# Reading an antibody interface on the HopJ type III effector

A helical glutamate stood out in the modelled binding site on the bacterial HopJ type III effector protein, because it faced both a positive and a negative side chain of the starting antibody Fv. All structures and outcomes here came from computational prediction, with nothing measured.

Target: MTAETKDLTAFLTHINRALTEVEFEQTMAVIEHNYDYTPTAFKNGDTENEAGTNAGSCKIFAFAQLNNLSESTTLALFGKYYREDVLGNPEGDDHANIRNFIEYGWNGIKFDGQALTAKA

Starting Fv: VH: EVQLVQSGAEVKKPGASVKVSCKASGYTFTFYEMHWVRQAPGQGLEWIGGIRPKSGITYYRRKFQGRVTMTADTSTSTVYMELSSLRSEDTAVYYCARISSVGLLPGDFFDYWGQGTLVTVSS VL: DVQVTQSPSSLSASVGDRVTITCRSSQSVLYSNQRNEASWYLHKPGKAPQLLIYDTKNRASGVPDRFSGSGSGTDFTLTISSLQPEDFATYYCLQELQYPYTFGQGTKVEIK

The predicted pose of the binder on its target:
């Protein structure tokens, strides 16, 4: 099944069926098609993310909160950054936002404002 | 090669405390929550609570709140569950179990279990 | 809290029989239109529980093809298509949508 879609409902249905096939570029395309992004500061466990930094993480965590996604689904939205870079190198120190979300989950996420606004 | 090895059986008096250990190997200890489930004689499985090993964040079932303490030692890859003010109804086999919230499989479920620790509270 | 009820509480069957166990939750375990947060476990006396099915329909690694899961929302089933001698055990469903995680009361599958 191809997962190249920008429709929000179709994407959410697809990820439910094929979580390990989600790619970061697909996630970004869906978010950008359906939402207007405002760079926003947020806390993620031990990381502090200033507005305008780590935009991919900012978008994914905001998107996942808005759509009430589980922690495991949210991690999968990072695609190969999660599956390969983090899972394949568990002692690494790259991708701090992914690694902190594994440890703290949703309890560690705090946004200073609204990063995503649904398009009309 | 994932293994969860628990401490041995315990016999306790009512009012005492017990501390059960669960030593993990074969995976990245800090990536997975460790939870505890018990089974009293003639009863089903009962969830007690869980811990995120690195941060120390815990979740306890309300009936155990105030009597249970879960801790983790990342240097030894070991989780502990201490249950205080023991009663005869706390007689059970206690299992540690890993939550699969990380990895290539979606969702939360108990993919690996310890061998169980019998705690007997004699009254 | 989410209550989880299994039926039957016990059953007798012969090797080769098709066995169906049902689980009902007091509220939907469908998380955000994505996955049903429910799983099935096998438990034999003196052994640790063993994962069979996760997300209601996915077989865990190493679980034989005769085990299958189905259902969505509040109702889900475990089916053993052709019961084998090693399948006589107690089966539990579990909801993991929200804390506290709750098991069904168990279904004991006995030899007829």
């Amino acid at each position: 099944m191809t997962a190249e879609t920008k429709d929000l409902t179709a994407f959410l249905t697809h990820i439910n069926r094929a979580l390990t096939e989600v790619e970061f570029e697909q996630t970004m395309a869906v978010i950008e098609h359906n939402y207007d992004y405002t760079p926003t500061a947020f806390k993620n466990g031990d990381t502090e993310n200033e507005a305008g930094t780590n935009a991919g993480s900012c978008k994914i965590f905001a998107f996942a909160q808005l759509n009430n996604l589980s922690e495991s689904t949210t991690l999968a939205l990072f695609g190969k950054y999660y599956r390969e870079d983090v899972l394949g190198n568990p002692e690494g120190d790259d991708h701090a936002n992914i690694r902190n979300f594994i440890e703290y989950g949703w309890n560690g996420i705090k946004f200073d404002g609204q990063a995503l606004t649904a398009k009309a | 090669e994932v293994q969860l090895v628990q401490s041995g059986a315990e016999v306790k008096k009512p009012g005492a405390s017990v501390k059960v250990s669960c030593k993990a190997s074969g995976y990245t200890f800090t990536f997975y929550e460790m939870h505890w489930v018990r089974q009293a004689p003639g009863q089903g499985l009962e969830w007690i609570g869980g811990i995120r090993p690195k941060s120390g964040i815990t979740y306890y079932r309300r009936k155990f709140q105030g009597r249970v303490t879960m801790t983790a030692d990342t240097s030894t890859s070991t989780v502990y569950m201490e249950l205080s003010s023991l009663r005869s109804e706390d007689t059970a086999v206690y299992y540690c179990a890993r939550i699969s919230s990380v990895g290539l499989l979606p969702g939360d479920f108990f993919d690996y279990w310890g061998q169980g620790t019998l705690v007997t509270v004699s009254s | 809290d989410v209550q989880v009820t299994q039926s039957p509480s016990s059953l007798s069957a012969s090797v080769g029989d098709r066995v169906t166990i049902t689980c009902r939750s007091s509220q939907s375990v469908l998380y955000s239109n994505q996955r049903n947060e429910a799983s099935w476990y096998l438990h034999k006396p003196g052994k640790a529980p063993q994962l069979l099915i996760y997300d209601t329909k996915n077989r865990a690694s190493g679980v034989p093809d005769r085990f299958s899961g189905s259902g969505s929302g509040t109702d889900f089933t475990l089916t053993i298509s052709s019961l084998q001698p090693e399948d006589f055990a107690t089966y539990y469903c579990l909801q993991e949508l929200q804390y506290p995680y709750t098991f069904g009361q168990g279904t004991k599958v006995e030899i007829k």

Numbering runs sequentially along each chain; antibody residues are marked VH or VL, and unmarked residues belong to the target. That glutamate, Glu71, formed a salt bridge with VH Arg52 and lay near VH Glu33. Each candidate was compared with the parent, the best design up to that point.

## 1. VH Ser55 to Asn

Changing VH Ser55 to Asn in CDR-H2 was predicted to weaken binding greatly. The serine had nestled against target Glu103 and Tyr104, with a backbone hydrogen bond to Glu103. The candidate could not be placed reliably, perhaps because this spot had little room for a larger side chain.

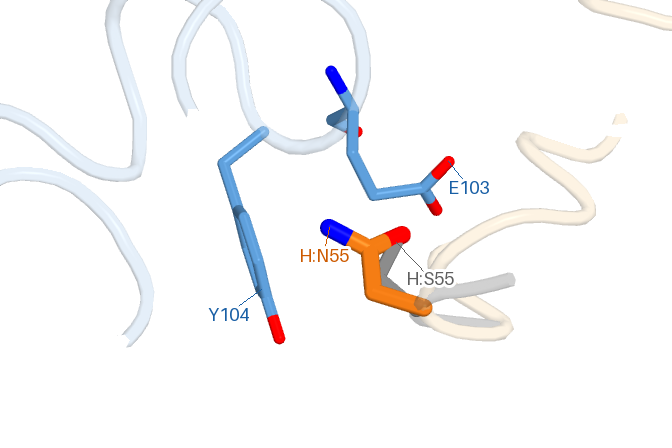
VH Ser55 to Asn overlaid on the parent's pose, with the old side chain gray, the new one orange, and target Glu103 and Tyr104 blue. Each close-up shows one of several predicted models, with close polar atoms joined by dashes; the text goes by what most predictions agree on, which may be fewer bonds.

## 2. VH Arg52 to Asn and VL Gln34 to Asp

With VH Arg52 changed to Asn and VL Gln34 to Asp, predicted affinity fell sharply. Besides its salt bridge, the arginine had contacted target Tyr104 and the Ile102 backbone, while the glutamine had rested on Asn16. No dependable complex emerged. Losing the charge pair was a plausible cause, though the two changes were not separated.

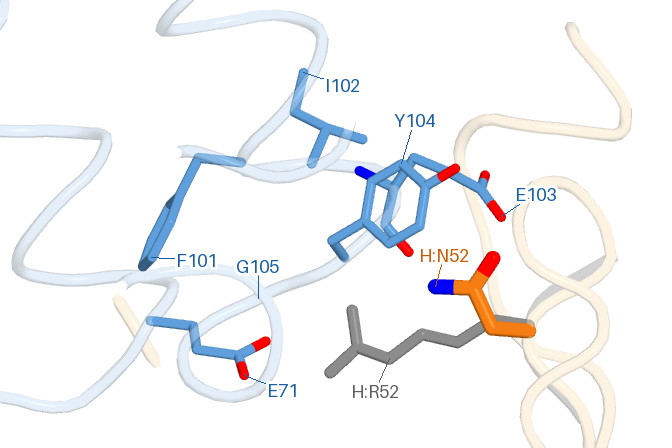
VH Arg52 to Asn overlaid on the parent's pose, near target Glu71, Ile102 and Tyr104.

## 3. VL Arg35 to Asn

Changing VL Arg35 to Asn in CDR-L1 was predicted to strengthen binding greatly, and this candidate became the parent. The arginine had hydrogen-bonded to target Ser70 and Thr73, whereas asparagine only grazed Asn16. Some VH packing on Tyr104 and Leu19 disappeared, but the VH Gly103 backbone gained a hydrogen bond to Ser72. Removing a long, charged side chain may have let CDR-H3 settle against that helix.

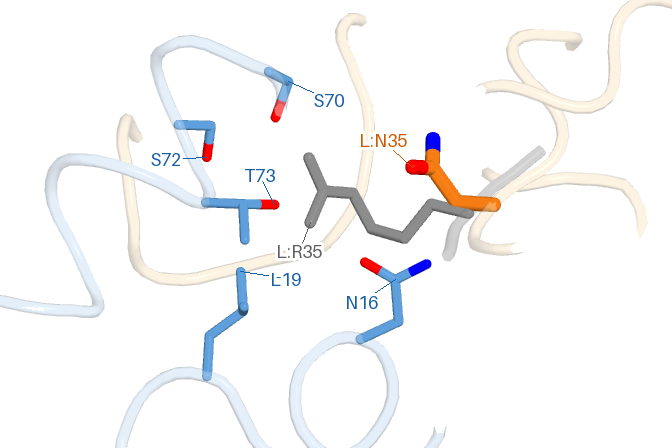
VL Arg35 to Asn, with target Asn16, Ser70, Ser72 and Thr73.

## 4. VH Ser55 to Phe and VH Ile57 to Arg

Pairing VH Ser55 to Phe with VH Ile57 to Arg gave a much poorer predicted binder. Phenylalanine still touched target Glu103 and Tyr104 but lacked the parent serine's hydrogen bond to the Glu103 backbone. Arginine traded isoleucine's packing on Tyr104 for a hydrogen bond to that residue's backbone. CDR-L1 also lost contacts, suggesting that the added bulk shifted the Fv.

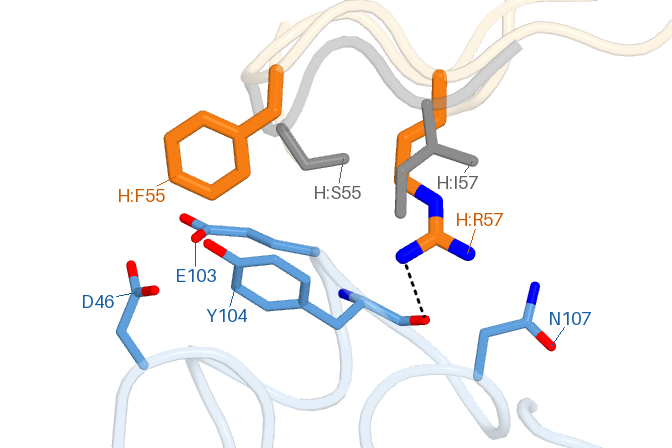
VH Ser55 to Phe and VH Ile57 to Arg, with target Glu103, Tyr104 and Asn107.

## 5. VH Lys54 to Ser

Predicted affinity fell when VH Lys54, in CDR-H2, was changed to Ser. In the parent, lysine formed a salt bridge with target Glu103. Serine kept contact and offered a hydrogen bond, probably an incomplete substitute for attraction between opposite charges.

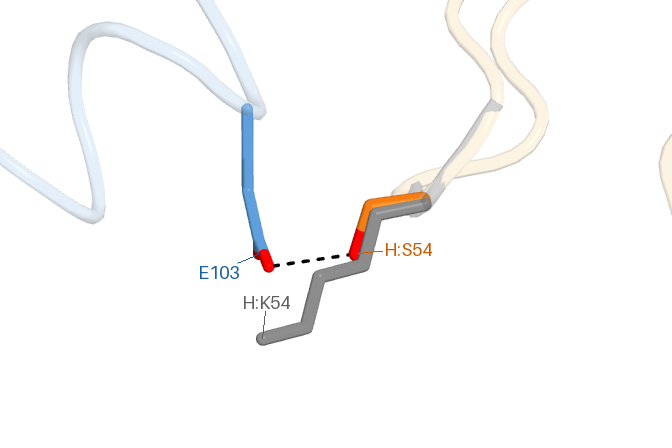
VH Lys54 to Ser beside target Glu103.

## 6. VH Phe31 to Trp

The candidate carrying VH Phe31 to Trp in CDR-H1 was expected to be a much weaker binder. Phenylalanine had occupied a hydrophobic patch of target Val86, Leu87, Pro90 and Ile102. With tryptophan, the binding arrangement was uncertain; its larger ring system may not have fitted.

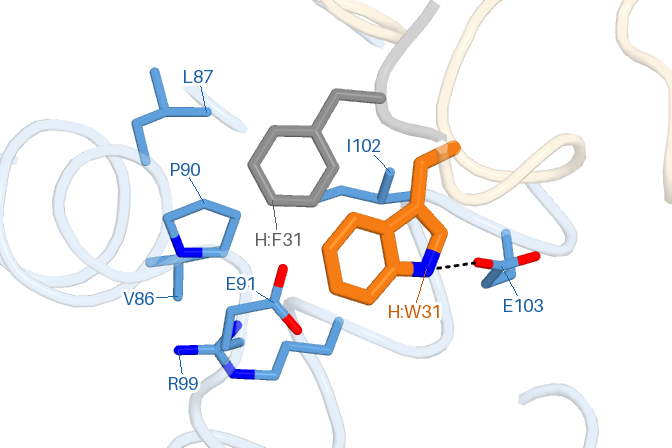
VH Phe31 to Trp, with target Val86, Leu87, Pro90 and Ile102.

## 7. VH Lys54 to Arg

Changing VH Lys54 to Arg left predicted affinity about the same, and the parent was retained. Arginine preserved both the packing and the salt bridge with target Glu103, suggesting that either flexible, positive side chain could serve.

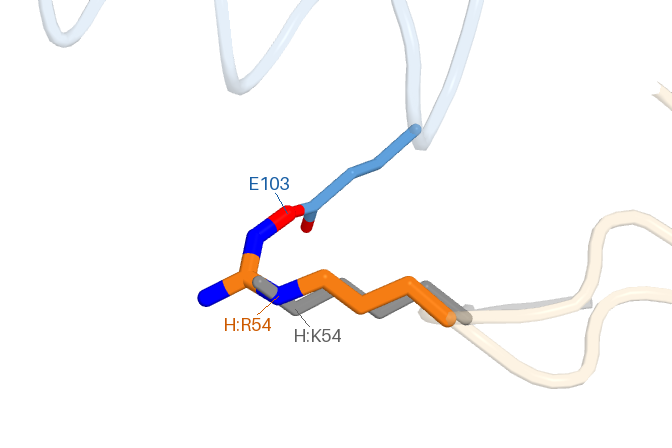
VH Lys54 to Arg beside target Glu103.

## 8. VH Leu104 to Phe and VL Tyr31 to Asp

Together, VH Leu104 to Phe and VL Tyr31 to Asp were predicted to weaken binding severely. The parent's CDR-H3 leucine lay against target Arg83 and Leu87, and its tyrosine covered the loop from Asn68 to Ser70, bonding to the backbone. The modelled complex was unreliable. Extra bulk, a new negative charge, or both could have been responsible.

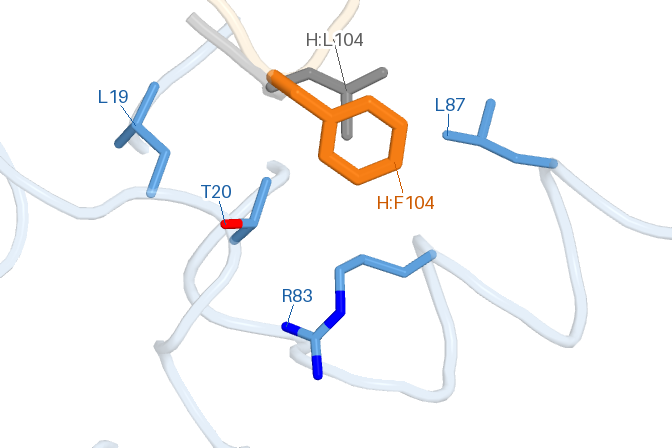
VH Leu104 to Phe, with target Leu19, Thr20, Arg83 and Leu87.

## 9. VH Phe31 to Leu

VH Phe31 to Leu made a poorer predicted binder. Leucine still reached target Leu87 and Ile102, but no longer Val86 or Pro90. Elsewhere, CDR-L1 contacts rearranged and VH Gly103 lost its bond to Ser72. Taken with the tryptophan result, this suggested that the patch selected for size and shape as well as hydrophobicity.

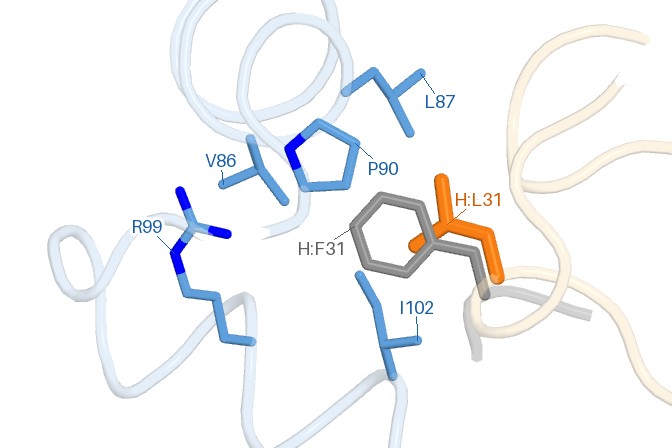
VH Phe31 to Leu, with target Val86, Leu87, Pro90 and Ile102.

## 10. VH Lys54 to Tyr

On changing VH Lys54 to Tyr, predicted affinity fell steeply. Tyrosine could not supply the salt bridge to target Glu103, and no convincing placement was found. Since the equally uncharged serine had cost less, the rigid ring probably added a steric problem.

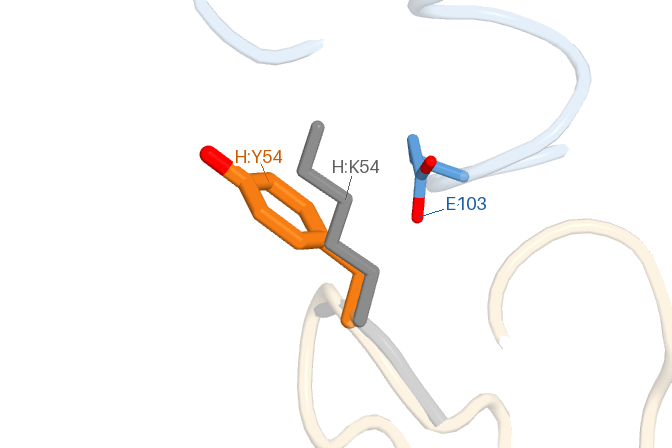
VH Lys54 to Tyr beside target Glu103.

## 11. VH Arg52 to His

VH Arg52 to His was expected to give a far weaker binder. The parent's arginine paired with target Glu71, and histidine, shorter and mostly neutral, was unlikely to reproduce that bridge. The candidate's structure was too uncertain to confirm this.

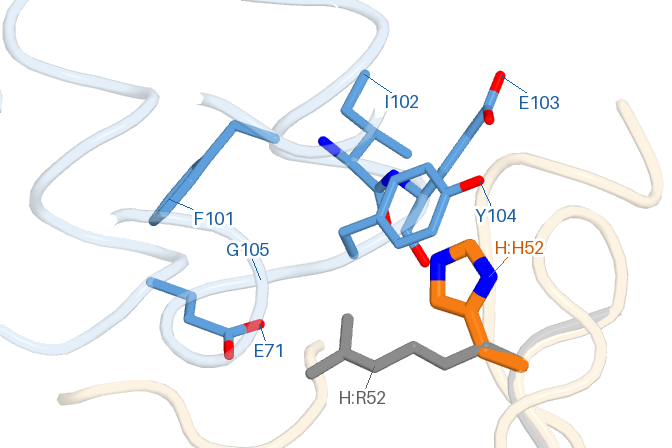
VH Arg52 to His overlaid on the parent's pose, near target Glu71, Ile102 and Tyr104.

## 12. VH Glu33 to Arg and VL Ser32 to Gly

With VH Glu33 changed to Arg and VL Ser32 to Gly, predicted affinity rose, and both changes were carried forward. The arginine found no consistent target partner, but it replaced a negative charge near Glu71. Glycine gave up serine's hydrogen bond to the Asn68 backbone and only brushed Asn67 and Asn68. Relief of charge repulsion was a reasonable explanation, although neither change was tested alone.

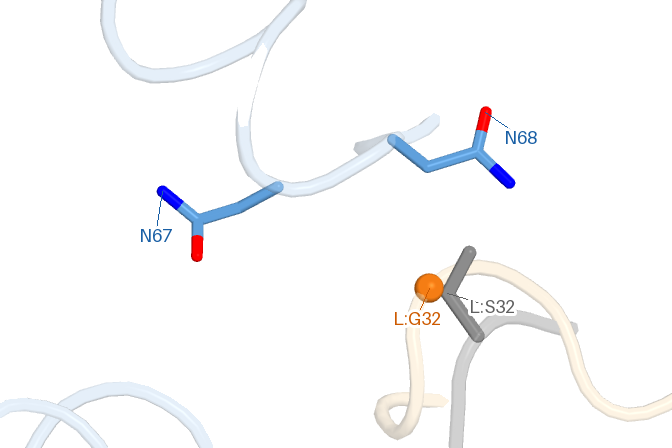
VL Ser32 to Gly beside target Asn67 and Asn68.

## 13. VH Pro106 to Trp

Changing VH Pro106 to Trp in CDR-H3 was predicted to weaken binding greatly. Proline had only skimmed target Asn16 and Leu19, while tryptophan spread across Ile15 to Leu19 and bonded to the Asn16 backbone. Despite further new hydrogen bonds, VH Phe31 lost Val86, VH Lys54 lost its salt bridge, and VH Gly103 lost Ser72. The large ring apparently gained contact at the expense of the wider fit.

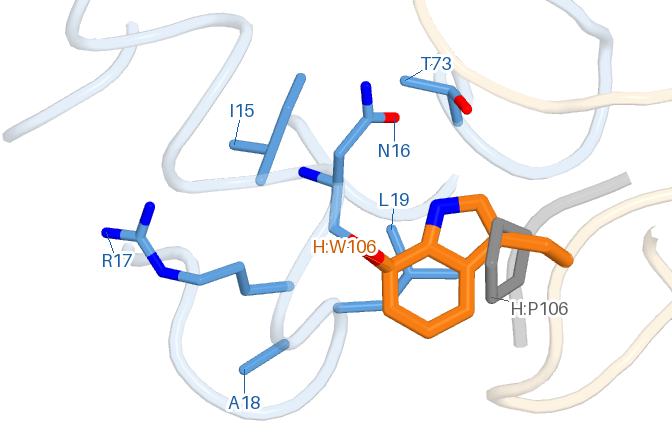
VH Pro106 to Trp, with target Ile15 through Leu19 and Thr73.

## 14. VH Pro106 to Gln

VH Pro106 to Gln produced a much poorer predicted binder, with no trustworthy bound structure. Proline's light target contacts did not explain so large a loss. Because both replacements fared badly, its ring may have helped hold CDR-H3 in shape.

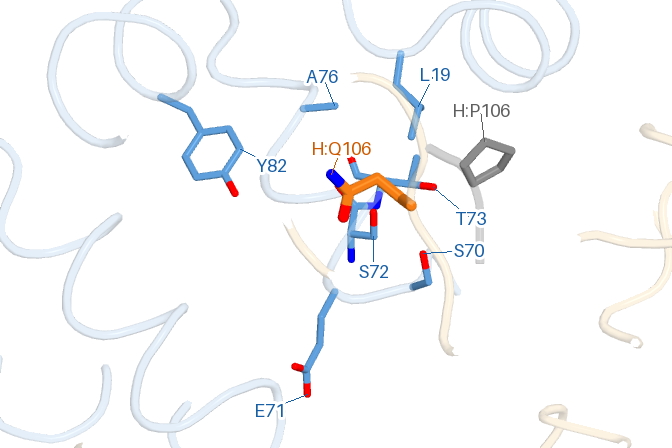
VH Pro106 to Gln overlaid on the parent's pose, near target Leu19, Ser72 and Thr73.

## 15. VL Tyr31 to Leu

The candidate with VL Tyr31 changed to Leu was expected to be a stronger binder and was kept. By this stage, tyrosine lay against target Asn68, Leu69 and Ser70 without its earlier hydrogen bonds. Leucine retained Asn68 and Ser70. A compact, nonpolar side chain may have fitted more easily, but the contacts alone did not explain the gain.

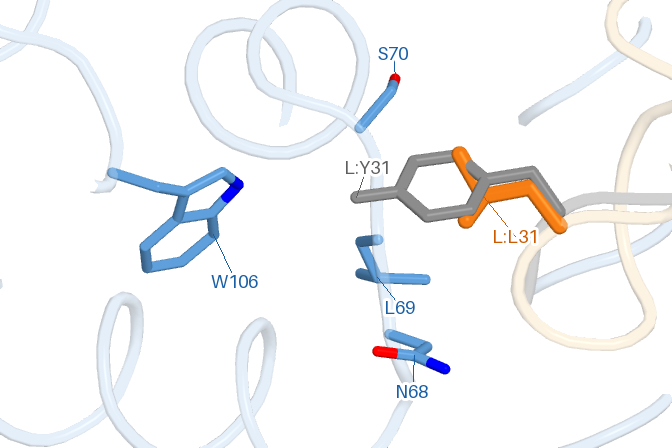
VL Tyr31 to Leu, with target Asn68, Leu69 and Ser70.

## The resulting design and the target's preferences

Candidate 15 was the best overall and a far better predicted binder than the start. It combined VH Glu33 to Arg, VL Tyr31 to Leu, VL Ser32 to Gly and VL Arg35 to Asn.

Final Fv: VH: EVQLVQSGAEVKKPGASVKVSCKASGYTFTFYRMHWVRQAPGQGLEWIGGIRPKSGITYYRRKFQGRVTMTADTSTSTVYMELSSLRSEDTAVYYCARISSVGLLPGDFFDYWGQGTLVTVSS VL: DVQVTQSPSSLSASVGDRVTITCRSSQSVLLGNQNNEASWYLHKPGKAPQLLIYDTKNRASGVPDRFSGSGSGTDFTLTISSLQPEDFATYYCLQELQYPYTFGQGTKVEIK

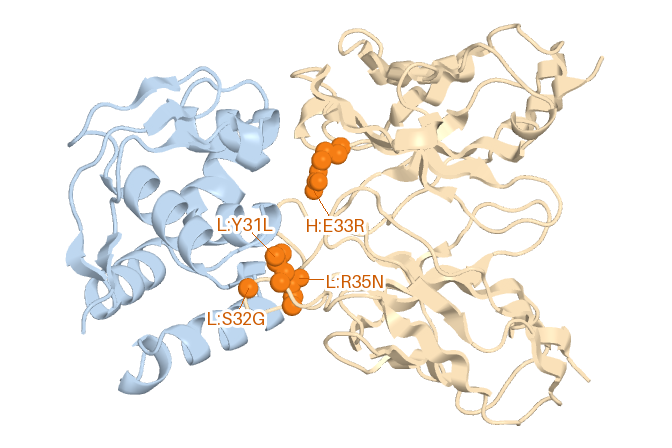
The final complex, with the target pale blue, the Fv pale orange, and side chains that differ from the start as orange spheres.

The predictions favored an interface carried largely by VH. Phenylalanine at VH 31 suited the hydrophobic patch around target Leu87, arginine at VH 52 paired with Glu71, and lysine or arginine at VH 54 complemented Glu103, although the final model showed only packing there. They also favored a small serine at VH 55, proline at VH 106, and a CDR-H3 backbone within hydrogen-bonding reach of Ser72.

In VL, the predictions favored smaller, neutral side chains: leucine at 31 and asparagine at 35. Glycine at VL 32 and arginine at VH 33 were supported only as a pair. They argued against enlarging VH 31, 55 or 106, shrinking VH 31 to leucine, and removing the positive charges facing the target's Glu71 and Glu103.